# Mutating an antibody Fv against a TfoX N-terminal domain-containing protein

The target sequence: MKYNETLALRVAERLMHIPDVEEKEMFSGLVFMVNGKMCIGVSKESMMVRLDPNILENLSDKDGWQQMVMGDRPMKGYISVLEDVLVRNDELDFWVNLALSFNPLAKASKRNNRKAANL

The starting Fv: VH: QVQLVQSGAEVKKPGSSVKVSCKASGYTPEIYDDSWVRQAPGQGLEYLGYIVDVFDYENYNDKFKGRVTITADKSTSTAYMELSSLRSEDTAVYYCARNVYYEGTITENVWGQGTMVTVSS VL: DVVMTQSPLSLPVTLGQPASISCRSSQSLVDSYEHTAFYWFQQRPGQSPRRLIYKISNRDSGVPDRFSGSGSGTDFTLKISRVEAEDVGVYYCMQTYQYPDTFGQGTKLEIK

Folding the sequences together gives this model.
Amino acid sequence: MKYNETLALRVAERLMHIPDVEEKEMFSGLVFMVNGKMCIGVSKESMMVRLDPNILENLSDKDGWQQMVMGDRPMKGYISVLEDVLVRNDELDFWVNLALSFNPLAKASKRNNRKAANL
Amino acid sequence: QVQLVQSGAEVKKPGSSVKVSCKASGYTPEIYDDSWVRQAPGQGLEYLGYIVDVFDYENYNDKFKGRVTITADKSTSTAYMELSSLRSEDTAVYYCARNVYYEGTITENVWGQGTMVTVSS
Amino acid sequence: DVVMTQSPLSLPVTLGQPASISCRSSQSLVDSYEHTAFYWFQQRPGQSPRRLIYKISNRDSGVPDRFSGSGSGTDFTLKISRVEAEDVGVYYCMQTYQYPDTFGQGTKLEIK
């Protein structure tokens, strides 16, 4: 499997009250776009969470996550959470709620903005 | 293998803007970053910024913040760097470069041929 | 910004002899997530730069094994075991650990 389908379903359930959610398959997983913005991604072994980079200091004692890196560059505001931590529903709720609390502040994808403008 | 071809040399007046294009040919990678680096005559390399389009993630060198805009058009496989409010010290060769990723590993690092931008009054 | 300081800035070498280039960062490039964001680039006369070494010591495809990288923390070294004529050019170190990415000043390698 390209990604953890059970975890993806559990994430989708937590997002179903939101009107503007789109799922996109990407190279290594499934990405949930919320209000036209990247929010949560699910891979085989982990969940990508887009969150407020300023709260990461408060999470230094919490296990099971790490700073996401692309091209040996840390991507501020993107972290990975290990799948085995997310077996517990309260852990999944915690991370999903952090992503959702940041979502209104996140910058929208330029492609989604273009699509809206063409209506 | 990916190849990067940049737009041609430009001569600009102070206060104007320049937009350099960088077209990728070959295949379209799924995950990559596009970076921009410049080199003033006889000088070293200076980093301008980068974009990771799939993550809608951009970062710029603060030295150029407010003057540099990096964009990408996936439909044409072309990246752009625009530098505004040009000054004579912006005279340089401007390079685009791409890192292509597969399963978290860089599989290719490719540079364009460079674009000379001359700013003269 | 992380300052990358190269030494020497000019390096004349006899063909077939070893060469060594040092790069020092103004802060450690190793942290709790152990992602080592250090590179070496070569720019031959009249050409675009090319990556030689990534993650301190990994040679890029097509880079001869006479090139090796090493180091940790703030101190990094590029070595060429036997210099060949094609090695003439300017060598740059670079870090991507902390924004913005920064280069060293460059080391011009020449055959004497």

The site centred on the target's Met68–Lys76 loop, including Asp72 and Arg73, and a neighbouring hydrophobic patch involving Phe27, Met38, Met48 and Tyr78. Antibody residues are labelled HC (heavy chain) or LC (light chain), and unlabelled residues are the target's. Numbering is sequential along each chain. All structures and binding effects were computed rather than measured.

## The heavy-chain loops and the hydrophobic patch

The first design made HC D53P+V54A in CDR-H2. HC Asp53 had grazed Arg111, and HC Val54 had rested against Met26. Predicted affinity increased, and this became the parent sequence. HC Pro53 made no lasting contact, but HC Ala54 met Phe27, HC Val52 reached Met75, and HC Phe55 settled against Tyr78. A rigid proline beside a smaller side chain may have seated the loop better.

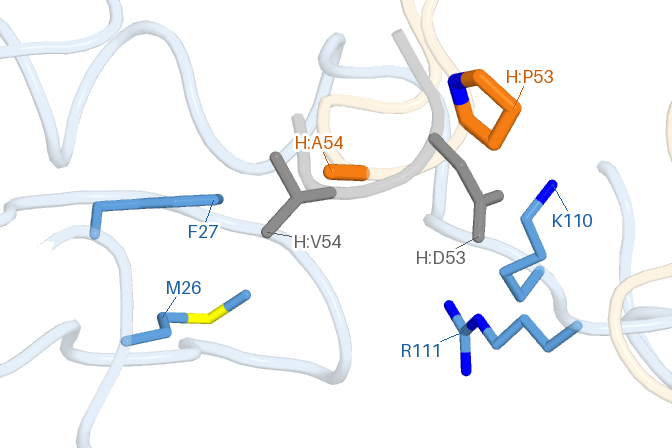
HC D53P+V54A near Met26, Phe27 and Arg111, with old side chains gray, new ones orange and target residues blue. The close-ups each come from a single predicted structure, whose polar contacts are dashed; only those that persist from model to model count as bonds in the text.

Next came HC F55R+N99I+I106G. HC Phe55 had nestled among Phe27, Met38, Met48, Met68, Met70, Met75 and Tyr78, while HC Asn99 brushed Arg73 and HC Ile106 brushed Gly71 and Asp72. Computed binding went down sharply. No reliable pose emerged. Burying a charge among methionines was a likely cause, though the CDR-H3 mutations may have contributed.

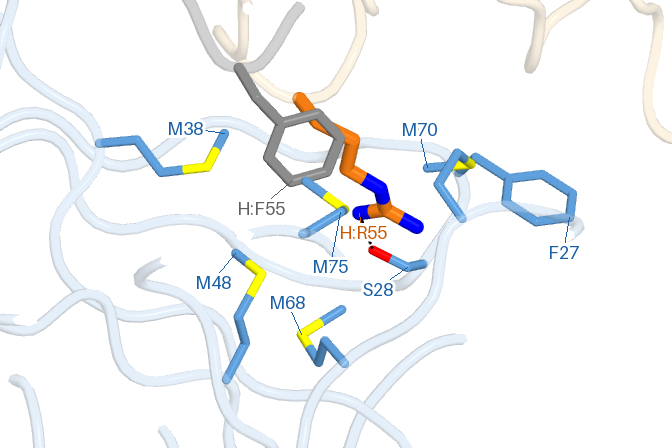
HC F55R with Phe27, Met38, Met48 and Met70.

HC Y50P+F55G+Y57S replaced that same phenylalanine, along with HC Tyr50, which lay against Arg73, and HC Tyr57, which touched Met75, Lys76 and Tyr78. The modelled interface deteriorated greatly. The Fv could not be placed with confidence, plausibly because so much aromatic surface had gone.

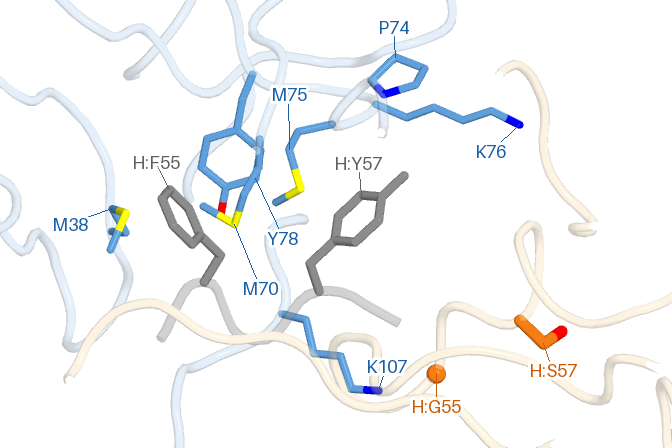
HC F55G+Y57S overlaid on the parent's pose, near Met38, Met75 and Tyr78.

## Around the target's central loop

HC T105D + LC Y33N changed residues that had no persistent target contact in the parent sequence. Predicted affinity held about level, and the parent was kept. Neither new side chain engaged the target, suggesting tolerant positions.

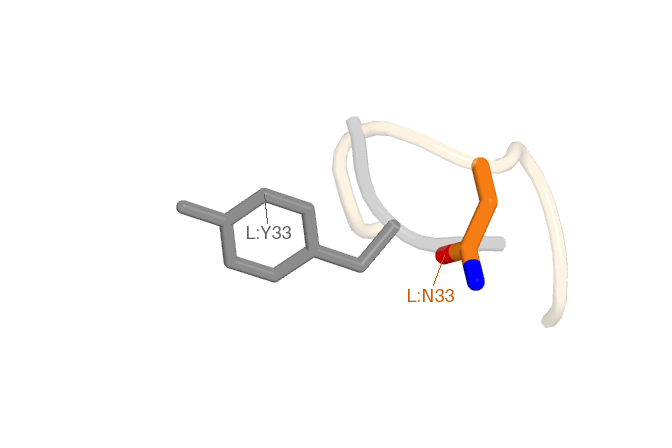
LC Y33N, with the parent overlaid on the new pose and no target residue close enough to draw.

In HC Y50L+G104N, the old tyrosine had flanked Arg73 and the glycine had skimmed Gly71. Computed binding was essentially unchanged, so neither mutation was retained. HC Leu50 still lay against Arg73, suggesting that a ring was dispensable there. New hydrogen bonds, from HC Asn104 to the Gly71 backbone and LC Tyr99 to the Pro74 backbone, brought no net gain.

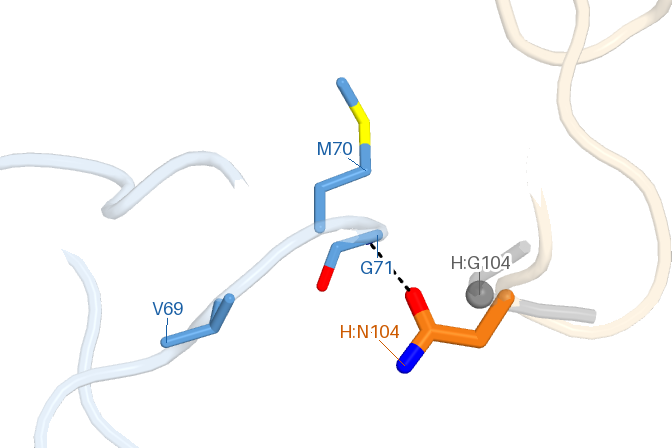
HC G104N beside Val69, Met70 and Gly71.

LC Y99F+D101R altered CDR-L3, where LC Tyr99 had no stable partner and LC Asp101 formed a salt bridge with Arg73. Predicted affinity decreased steeply. The pose became uncertain, probably because attraction to Arg73 had turned into repulsion.

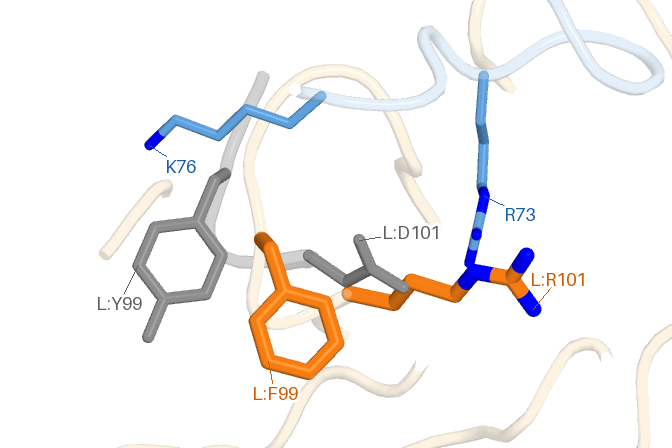
LC Y99F+D101R with Arg73 and Lys76.

Before LC H35D+T96V+Y97N, the histidine had touched Val69, the threonine Arg73 and the tyrosine, faintly, Pro74. The modelled interface fared about the same, and the parent sequence stayed. LC Val96, similar in shape to threonine, kept the Arg73 contact. The other two contacts lapsed and apparently mattered little.

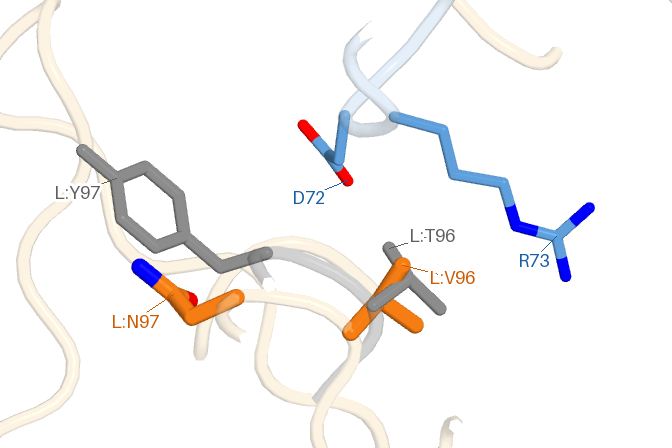
LC T96V+Y97N near Asp72 and Arg73.

HC D33F+S35R + LC Y97H replaced an aspartate salt-bridged to Arg73, a serine hydrogen-bonded to it, and the tyrosine near Pro74. Computed binding went far down. No dependable pose remained. Bulk and positive charge probably left the target's arginine without a suitable pocket.

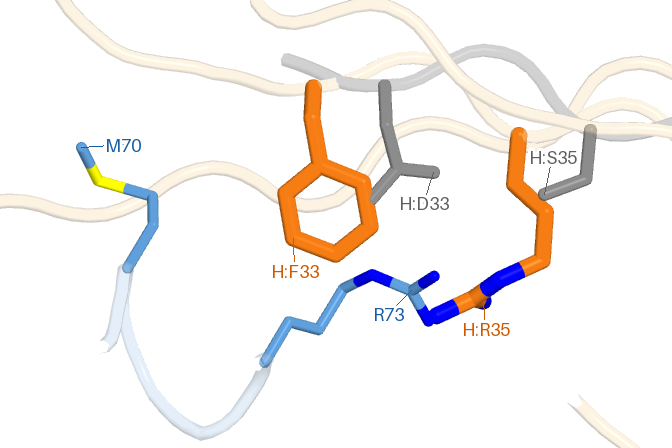
HC D33F+S35R with Met70 and Arg73.

## CDR-H2 and CDR-L1

The next design combined HC V52L+Y57Q + LC E34G. HC Val52 had touched Met70 and Met75, and HC Tyr57 had lain along Met75, Lys76 and Tyr78. LC Glu34 had no regular partner. The modelled interface improved greatly, making this the new parent sequence.

HC Leu52 touched Met75, while HC Gln57 gave up Tyr78 but preserved a hydrogen bond to the Lys76 backbone. HC Asp56 gained a salt bridge to Arg50, and HC Phe55 lost its backbone hydrogen bond to Tyr78. CDR-H2 may have settled more favourably, but no single mutation could be credited.

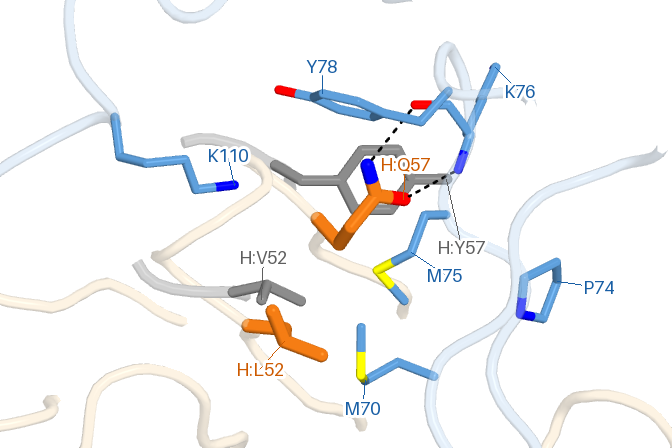
HC V52L+Y57Q with Met70, Met75, Lys76 and Tyr78.

HC Q57Y+G104F + LC D31N followed. The glutamine had contacted Met75 and Lys76, the glycine shared a backbone hydrogen bond with Gly71, and the aspartate sat near the like-charged Asp72. Predicted affinity decreased. HC Tyr57 regained Tyr78 and HC Phe104 reached Phe27, Met68 and Met70, but the Fv shifted and HC Glu30 lost Met26 and Phe27. The added rings may have displaced better contacts.

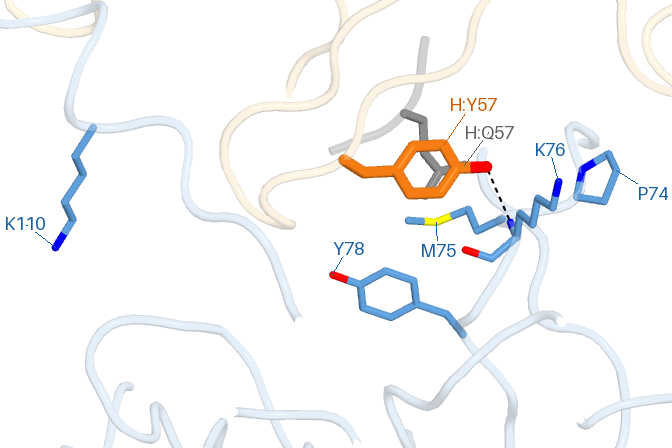
HC Q57Y beside Met75, Lys76 and Tyr78.

LC D31N+Y97N neutralised the same aspartate near Asp72 and replaced a tyrosine that now lacked any consistent contact. Computed binding dropped markedly. The Fv moved again, with LC Asn97 grazing Asp72, HC Leu52 leaving Met75 and HC Phe55 leaving Met68. Relieving repulsion might have been expected to help, so the local contacts did not explain this. LC D31N occurred in both shifted designs but was never tested alone.

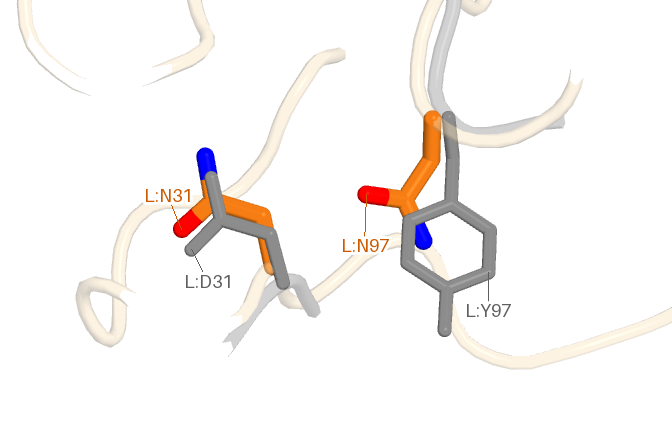
LC D31N+Y97N, with the parent overlaid on the new pose and no target residue within drawing range.

## The methionine patch and its charged neighbours

HC F55Y + LC K55R made conservative changes to the ring in the hydrophobic patch and the lysine paired with Asp72. The modelled interface deteriorated. LC Arg55 kept the salt bridge, whereas HC Tyr55 lost Phe27, Met48 and Met68. A hydroxyl probably suited this nonpolar surface poorly, although the two effects were not separated.

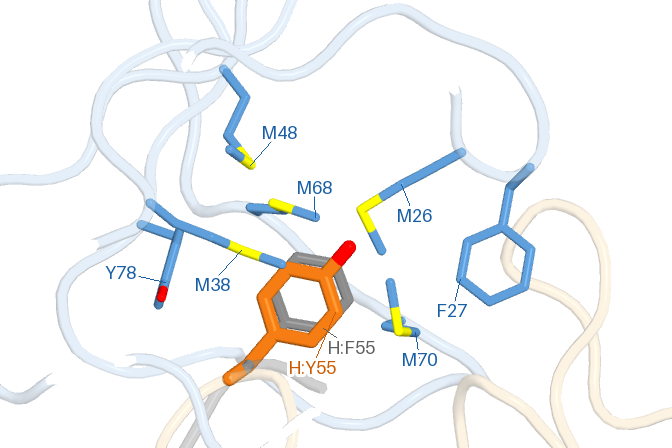
HC F55Y among Phe27, Met38, Met48 and Met68.

In HC D56E+G104F + LC T96V, the aspartate had paired with Arg50, while the glycine and threonine had hydrogen-bonded to Gly71 and Asp72, respectively. Computed binding went down. HC Glu56 kept Arg50 and added bonds to the Ala108 and Ser109 backbones, and HC Phe104 touched Met68 and Met70. However, HC Phe55 lost Met68, and the LC Val96 side chain could not hydrogen-bond to Asp72. These losses perhaps outweighed the additions.

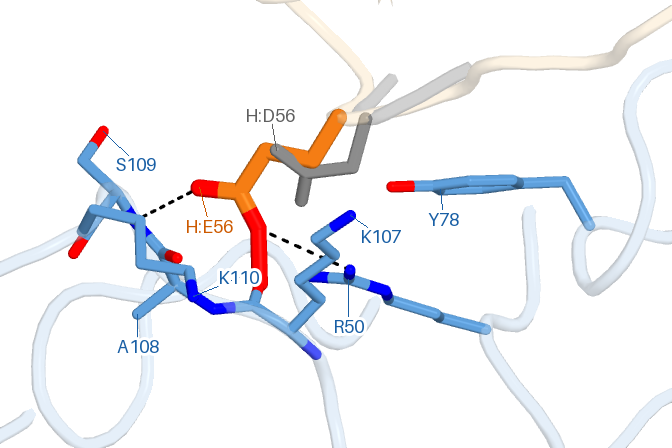
HC D56E with Arg50, Ala108 and Ser109.

HC Y50F+F55H+D56Y changed the residues facing Arg73, the methionine patch and Arg50, respectively. There was a large decrease in predicted affinity. With no trustworthy pose to inspect, the likeliest causes were a smaller, polar ring in the patch and the missing acid opposite Arg50.

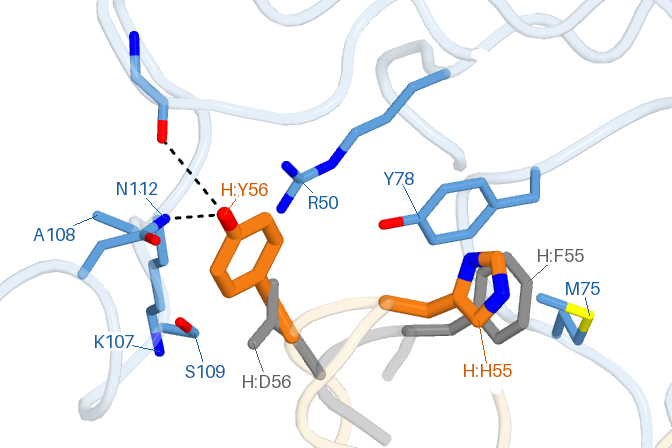
HC F55H+D56Y near Arg50, Met75 and Tyr78.

HC Y50H + LC D101S replaced both the ring beside Arg73 and an aspartate paired with it. The modelled interface deteriorated severely. HC His50 still touched Arg73, but LC Ser101 did not, and LC Thr96 lost its bond to Asp72. Because leucine had earlier been tolerated at HC position 50, the lost salt bridge seemed the likelier cause.

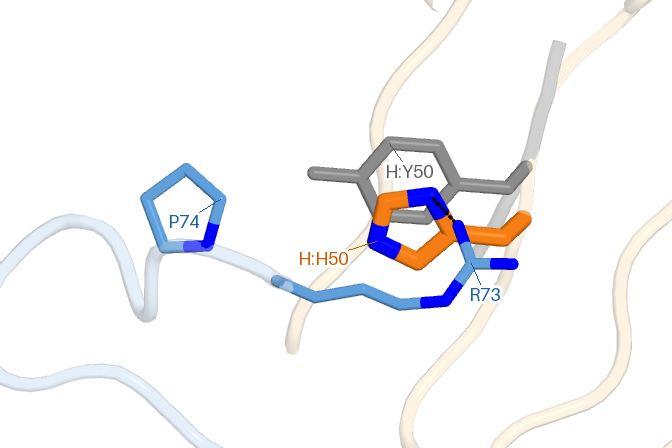
HC Y50H beside Arg73 and Pro74.

## What the target wants from a binder

The best design carried HC V52L+D53P+V54A+Y57Q + LC E34G. Its predicted affinity was far above that of the start, though the modelled interface was only moderately confident.

Its sequence: VH: QVQLVQSGAEVKKPGSSVKVSCKASGYTPEIYDDSWVRQAPGQGLEYLGYILPAFDQENYNDKFKGRVTITADKSTSTAYMELSSLRSEDTAVYYCARNVYYEGTITENVWGQGTMVTVSS VL: DVVMTQSPLSLPVTLGQPASISCRSSQSLVDSYGHTAFYWFQQRPGQSPRRLIYKISNRDSGVPDRFSGSGSGTDFTLKISRVEAEDVGVYYCMQTYQYPDTFGQGTKLEIK

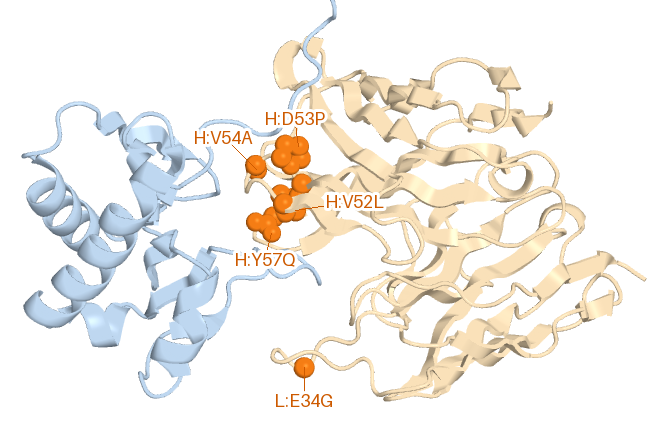
The final complex, with the target pale blue, the binder pale orange and side chains that differ from the start as orange spheres.

The predictions favoured a nonpolar ring, HC Phe55, in the methionine patch, and an acidic pocket for Arg73. HC Asp33 and LC Asp101 supplied that pocket's charge, HC Ser35 and HC Tyr47 its hydrogen bonds, and tyrosine or leucine at HC position 50 a wall. Around these, the best design matched charges: HC Asp56 with Arg50, HC Glu58 with Lys110 and LC Lys55 with Asp72. In CDR-H2, the favoured combination was leucine, proline and alanine at HC positions 52–54 with glutamine at 57.

The predictions disfavoured designs that put polar, charged or tiny residues at HC position 55, or removed either acid around Arg73. More tentatively, they argued against HC G104F and LC D31N. All of these lessons came from combined mutations, and extra contacts alone did not ensure higher computed binding.